The target is the small ribosomal subunit protein uS11 from Wolbachia pipientis subsp. Culex pipiens. The site is a patch of beta strands and the loops around them, and the binder is a helical miniprotein of 64 residues.

Target sequence: MKKVKTVGKNTKRFITGIVHIRATFNNTFVNVTDVCGNTLYQTSVGACGFSGSRKSTPYAAGKVADSAAKKVIERFGMKVVSVIIRGPGFGAEAAVKALRNCGLTVTSIADKTAIPHNGCRLRKKRRV

Starting binder: DDEEEIVEAFIRALRRGAERVRREGVSPEEAAREVYRRFRHYFGDMSEAGEIRWLINTIRYMAQ

Predicted complex (target, then binder):
């Protein structure tokens, strides 16, 4: 990104942050926040220019993470992140590898998949 | 530049804190406060509470 003016205009630097990876069966979202959880940048498989049935693949997750990492490094000077992974998807390892390849130091990885996909599926659908 | 050196020192301090937790029985909370006191002026506009919580979680993870 040649828009160094954006960095100059945005005088806040976020050297540490949290990368939230939400992997659903149909998509992967990457949301980068400060340590307090305020969103700095977010993107998804769809926003990165590929659609269709490949949204849940590790390859797509890696591309999304790569895009997000490059952006936050450029805009905010981010260097050190912790990673929180949520959801049943399996693209998280590819995403973490992409973060490291872009130059971010990943200091921790926590899997916070706390919500059952369909705890109330029985009441909403007939499970006969 | 100077931020790169500070970041490297910060990462080393996190590793040392994790090692103290593993080997010396220091609590992750105590190790995090020590790192925070050393680096609080270099984290930018992050709040103290959020920064300390992040440090605790990070050190605990690294000490596993």
């Amino acid at each position: 990104m040649k828009k160094v003016k954006t960095v100059g205009k945005n005088t806040k630097r976020f050297i540490t942050g949290i990368v939230h990876i939400r992997a659903t069966f149909n998509n992967t979202f990457v949301n980068v926040t400060d340590v307090c959880g305020n969103t700095l940048y977010q993107t998804s498989v769809g926003a990165c220019g590929f659609s269709g049935s490949r949204k849940s693949t590790p390859y797509a997750a890696g591309k999304v993470a790569d895009s997000a990492a490059k952006k936050v490094i450029e805009r905010f000077g981010m260097k050190v992140v912790s990673v929180i992974i949520r959801g049943p998807g399996f693209g998280a390892e590819a995403a973490v590898k992409a973060l490291r390849n872009c130059g971010l130091t990943v200091t921790s990885i926590a899997d916070k998949t706390a919500i059952p996909h369909n705890g109330c599926r029985l009441r909403k659908k007939r499970r006969v | 530049d100077d931020e790169e050196e500070i970041v490297e020192a910060f990462i080393r301090a996190l590793r040392r804190g994790a090692e103290r937790v593993r080997r010396e029985g220091v609590s992750p909370e105590e190790a995090a406060r020590e790192v925070y006191r050393r680096f609080r002026h270099y984290f930018g506009d992050m709040s103290e509470a959020g920064e300390i919580r992040w440090l605790i979680n990070t050190i605990r993870y690294m000490a596993q």

The target's strands contribute T16, G17, I18, V80, V81, S82, S108 and I109 to the site, and its loops add K12 through I15, D34 through C36, K79, T105 and T107. Every structure and binding effect here is computed rather than measured. Each mutant is made from and compared with the working design, the best one so far, which at first is the starting binder.

Binder E3, in helix 1, forms a salt bridge with target R13 and rests against I15. F43, in helix 2, meets target T16, and Y61, in helix 3, lies across target T107, S108 and I109. Is the E3N, F43Y, Y61H mutant a gain, a loss or neutral in predicted binding?

Result: Loss. The mutant cannot be placed reliably on the target. Asparagine lacks the charge for the salt bridge, which may contribute, but the three changes are not separated here.

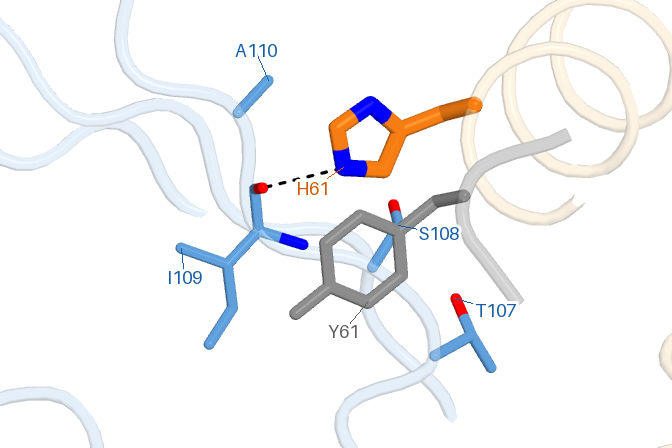
Y61H beside target T107, S108 and I109, with the old side chain gray, the new one orange and target residues blue. Dashes in these pictures mark polar contacts in a single prediction; only those that persist from model to model count as bonds in the text.

In helix 1, V7 contacts target K79, and I11 sits against target V80 and T105. The binder's loop residue D45 only grazes target K12. Can you tell whether the V7Y, I11K, D45Q mutant is expected to lose or gain affinity?

Result: It is expected to lose a great deal, and no dependable binding arrangement emerges. A bulky ring at 7 and a charge beside target V80 could each disturb the seating of helix 1.

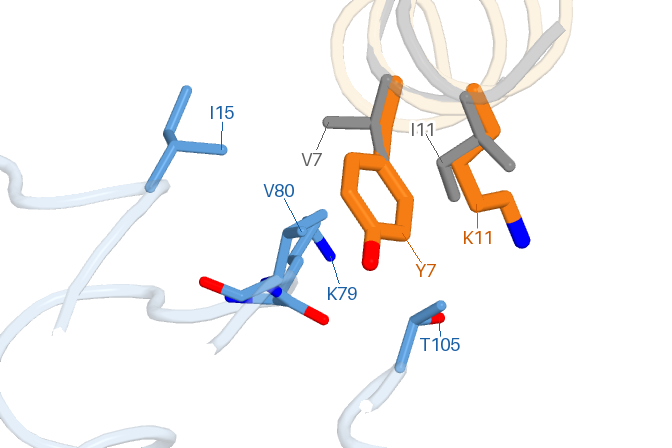
V7Y and I11K, laid onto the earlier design's pose, near target K79, V80 and T105.

Binder F43 touches target T16, the binder's loop residue M46 leans on target V35, and G50 in helix 3 brushes target V35 and C36. Would F43H, M46H and G50V help or hurt the modelled interaction?

Result: They hurt it badly, leaving the binder's position uncertain. The histidines may be too polar for these contacts, or valine may crowd the space that glycine leaves open.

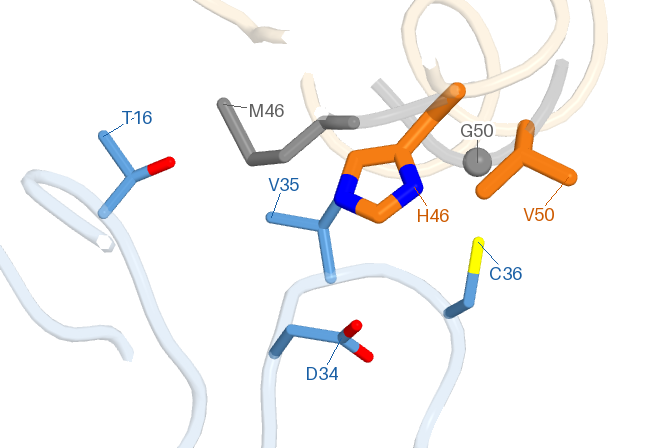
M46H and G50V with target T16, D34, V35 and C36.

Binder E3 engages target R13 and I15, while L14 in helix 1 just reaches target T107 and binder D45 skims target K12. How would you label E3V, L14P and D45N together for predicted binding: gain, loss or neutral?

Result: Loss. The binder adopts a different pose, with V3 faintly touching target I109, N45 against target K97, and P14 lacking a steady partner. Proline tends to disrupt helices and valine cannot form a salt bridge, so either might explain the move.

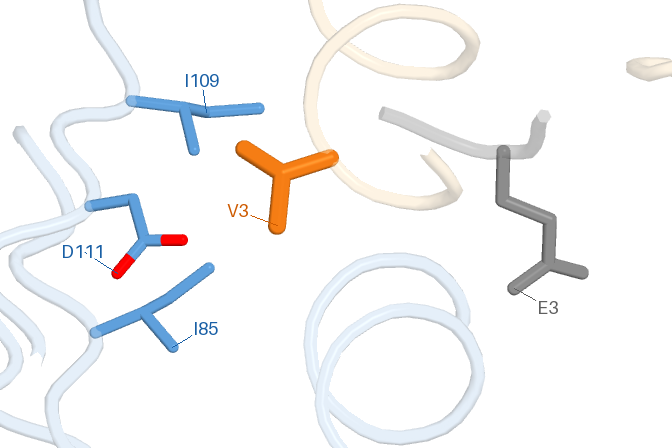
E3V, with the old binder laid onto the new pose, near target I85, I109 and D111.

Binder F43 rests on target T16 and binder M46 on target V35, with binder G50 at the edge of target V35 and C36. Does the F43V, M46Q, G50A mutant lose or gain predicted affinity relative to the working design?

Result: Neither, so the working design stays. Q46 keeps the V35 contact and hydrogen bonds to target T16 and to the backbones of T16 and V35. A50 settles against target V35 and C36, and binder W54 picks up target V81, but V43 hardly reaches target I15 and T16. The added contacts may offset the missing ring.

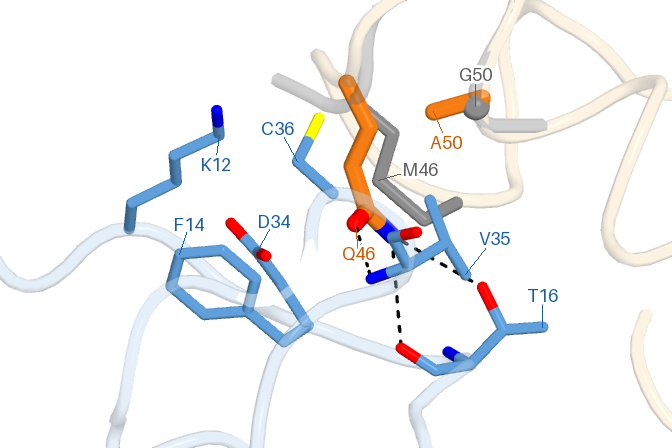
M46Q and G50A among target T16, D34, V35 and C36.

Y42, in helix 2, makes only glancing contact with target I15. Would Y42F be expected to help or hurt the interaction?

Result: Neither, really, and the change is not kept. Without its hydroxyl, the ring lies against target I15 and T16. Binder M46 gains contact with target D34 while binder F10 leaves target T16, which looks like an even trade.

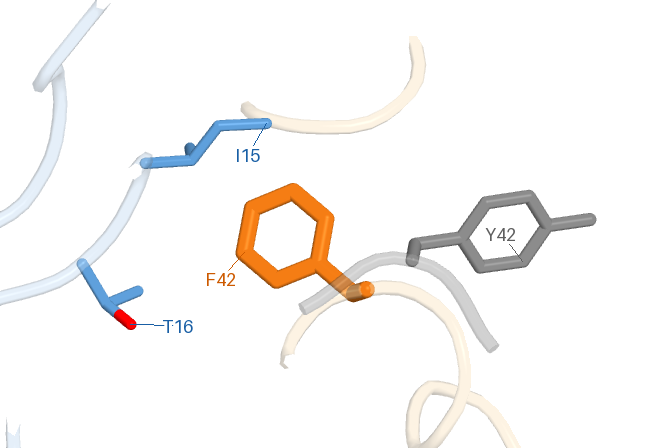
Y42F next to target I15 and T16.

W54, in helix 3, nestles among target T16, I18, V35, V80 and S82, hydrogen bonding to S82 and to the backbone of G17. Does W54T count as a gain, a loss or neutral for computed binding?

Result: A large loss, with no trustworthy placement of the binder. This lone change shows how much the prediction depends on tryptophan. Threonine is probably far too small to span the surface that the indole ring covers.

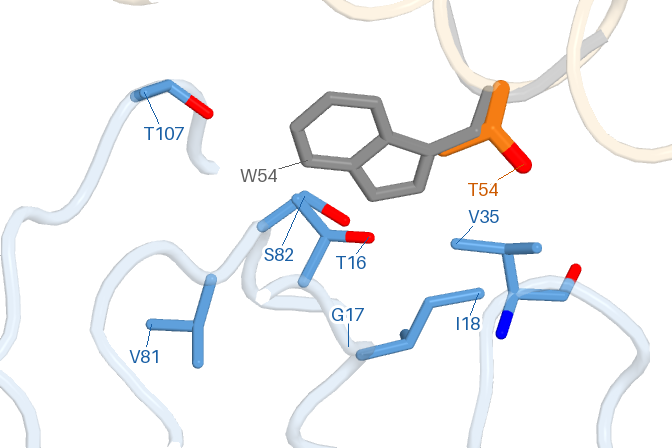
W54T, laid onto the earlier design's pose, facing target T16, G17, I18, V35 and S82.

E51, in helix 3, lightly touches target V35. Could you say whether E51V loses or gains predicted affinity?

Result: It gains a great deal, and E51V enters the working design. V51 itself only brushes target V35 and C36, so its own contacts explain little. Elsewhere, binder Y42 now meets target I15 and hydrogen bonds to T16, and binder F43 reaches target V35, though binder F10 loses target T16. Removing a negative charge near hydrophobic V35 and acidic D34 of the target may let the binder settle better.

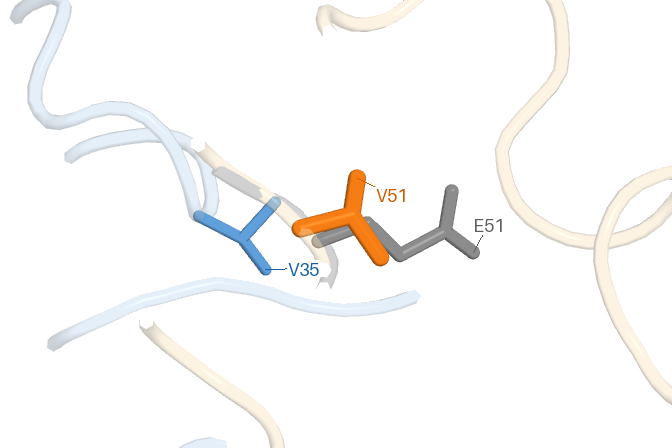
E51V beside target V35.

In the working design, binder M46 lies against target F14 and V35. Would M46E help or hurt the predicted interaction?

Result: Hurt, and by a lot. E46 retains both contacts but brings its negative charge close to target D34. Repulsion is a plausible cost, at least with the binder's loop as it stands in this design.

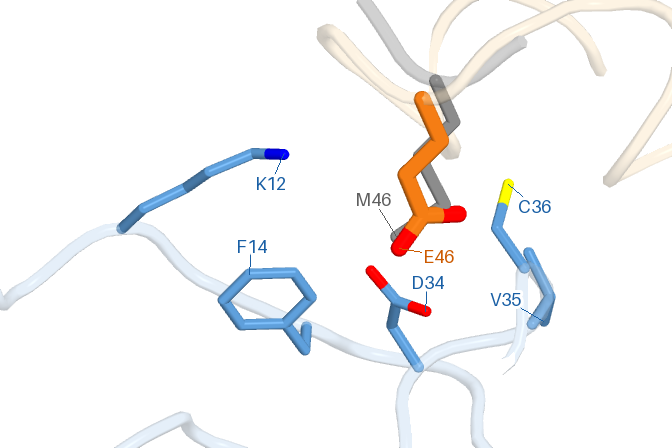
M46E near target F14, D34 and V35.

Binder W54 now covers target T16, I18, V35 and S82, with a hydrogen bond to S82. Which label fits the predicted effect of W54S on binding: gain, loss or neutral?

Result: A large loss, and the complex cannot be modelled with confidence. As with threonine, a small hydroxyl side chain appears unable to replace the broad ring, even with V51 present.

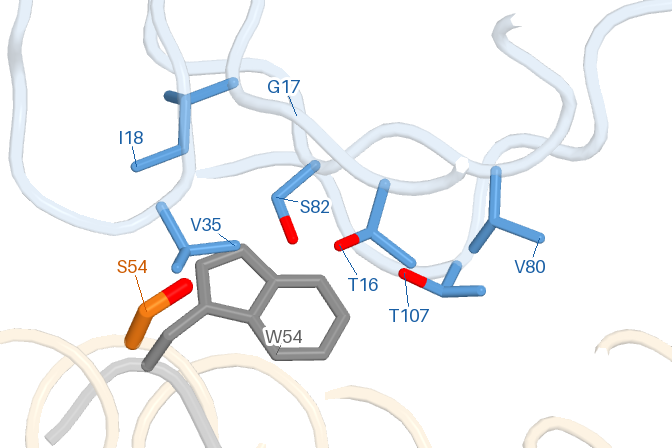
W54S with target T16, I18, V35 and S82.

Binder E3 now forms salt bridges with target R13 and K79 and rests on I15 and K79. Binder V51 skims target V35 and C36, and binder Y61 contacts target S108 and I109. Is the E3R, V51I, Y61V mutant predicted to lose or gain affinity?

Result: It is predicted to lose heavily. R3 puts a positive charge near target R13, I51 only grazes target V35, and V61 keeps target S108 but not I109. The contacts that binder Y42 and F43 gained with E51V disappear, although binder D45 meets target K12 and binder W54 hydrogen bonds to the target backbone at G17. The reversed charge and the lost ring are both reasonable suspects.

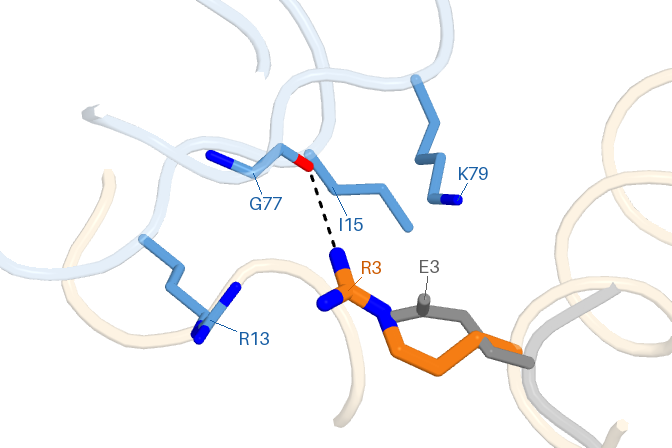
E3R, with the old binder laid onto the new pose, near target R13, I15 and K79.

Binder E3 pairs with the positive charges of target R13 and K79 and also touches I15. Would E3N alone help or hurt the computed interaction?

Result: Hurt. N3 holds no consistent contact with the target. Asparagine is polar but shorter and uncharged, which suggests that this position needs the charge and reach of glutamate.

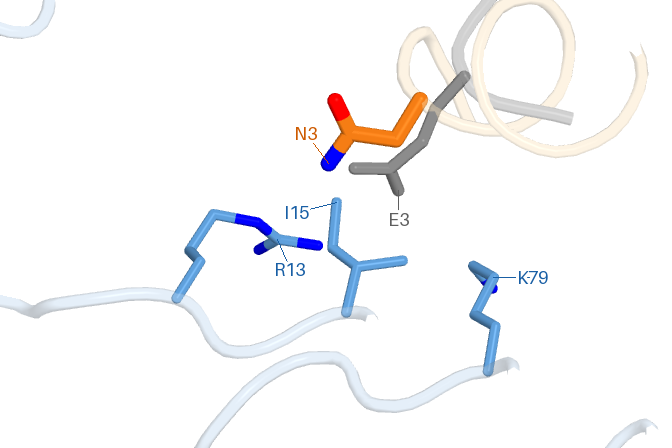
E3N beside target R13, I15 and K79.

Binder Y42 contacts target I15 and hydrogen bonds to T16. The binder's loop residue S47 just reaches target C36, and binder Y61 sits on target S108 and I109. Is the Y42L, S47P, Y61W mutant a gain, a loss or neutral for modelled binding?

Result: Gain, and all three changes join the working design. W61 spreads over target T107, S108 and I109 and hydrogen bonds to the I109 backbone. Binder P47 and M46 both meet target C36. Meanwhile, L42 only brushes target I15, and binder F43 loses target V35. The larger ring and a stiffer loop may outweigh those losses, though no single change can be credited.

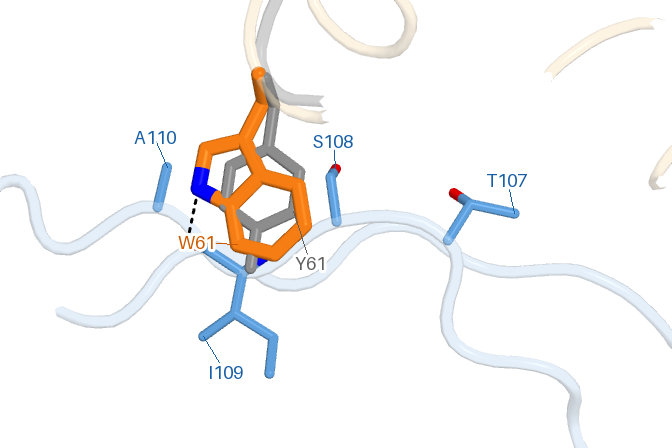
Y61W alongside target T107, S108 and I109.

Binder V7 rests against target K79. Can you tell whether V7W loses or gains predicted affinity relative to the working design?

Result: It loses a great deal, and the binder has no reliable placement. Tyrosine here was also part of a large predicted loss, so there is probably too little room for an aromatic ring.

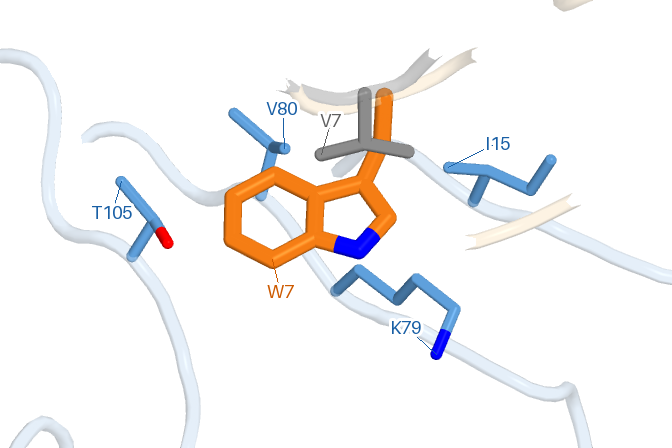
V7W near target I15, K79 and V80.

F10, in helix 1, lightly touches target T16 and V80. Binder I11 fits against target V80 and T105, and binder V51 grazes target V35. Would F10H, I11L and V51F be expected to help or hurt the interaction?

Result: Hurt, severely. L11 keeps target T105 but loses V80, H10 scarcely reaches target T16, and F51 lies against target V35. Binder F43 shifts from target T16 to I15, binder M46 leaves target D34 and C36, and binder W54 gains target V80. The altered shapes may unsettle the fit, but the cause cannot be assigned to one change.

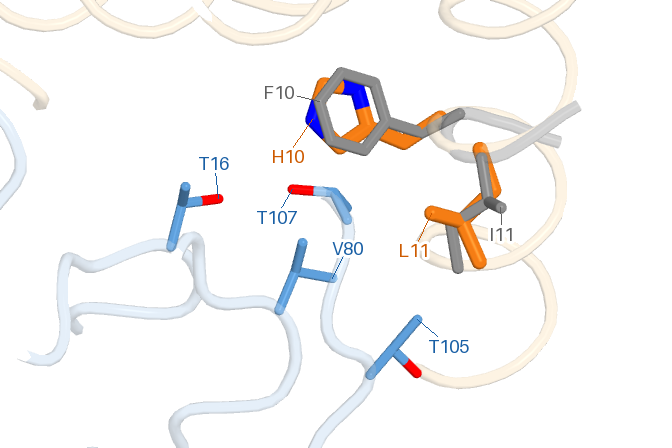
I11L and F10H with target T16, V80 and T105.

Binder M46 now contacts target D34 and C36. In helix 3, T58 skims target S82, T107 and S108, and M62 just reaches target T107. How would you label the M46E, T58V, M62Q mutant for predicted binding: gain, loss or neutral?

Result: Gain, and all three changes are kept. V58 sits against target T107, and Q62 hydrogen bonds to that residue's backbone. E46 touches target D34 despite their like charges. M46E alone was a large predicted loss earlier, so either the helix 3 changes outweigh its cost or the loop, now containing P47, tolerates it better. This mutant does not distinguish those possibilities.

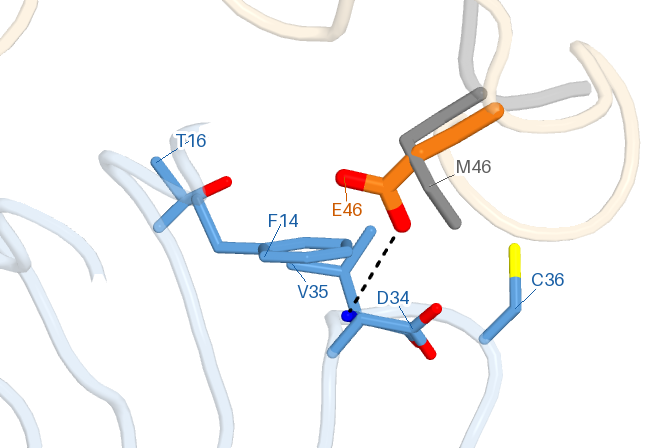
M46E among target F14, D34, V35 and C36.

The best design overall carries Y42L, M46E, S47P, E51V, T58V, Y61W and M62Q. It is predicted to bind far better than the starting binder, and its interface is modelled with confidence.

Final binder: DDEEEIVEAFIRALRRGAERVRREGVSPEEAAREVYRRFRHLFGDEPEAGVIRWLINVIRWQAQ

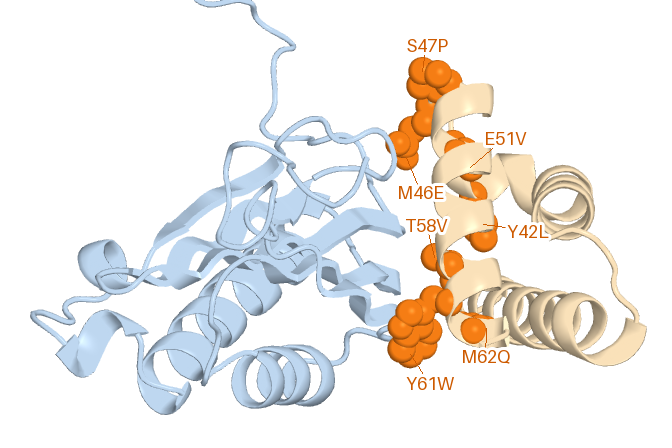
The whole final complex, with the target pale blue, the binder pale orange and side chains that differ from the start as orange spheres.

Against this target, the predictions favor a binder anchored by tryptophan at 54, covering target T16, I18, V35 and S82. In helix 1, they favor glutamate at 3 to pair with target R13 and K79, and a compact valine at 7. The best design also retains I11 against target V80 and T105, F43 against target T16, and D45 in a salt bridge with target K12, although none is tested alone.

At 51, valine in place of glutamate is the only predicted gain traced to a single change, and larger residues there appear only in losing combinations. Proline at 47 against target C36 is favored as part of a group of changes, as are valine at 58, tryptophan at 61 and glutamine at 62, which together supply packing and backbone hydrogen bonds along target T107 to I109.

The predictions argue against small side chains at 54, bulky rings at 7, and removing or reversing the negative charge at 3. Glutamate at 46, beside target D34, calls for caution: the best design contains it, but nothing shows that it helps.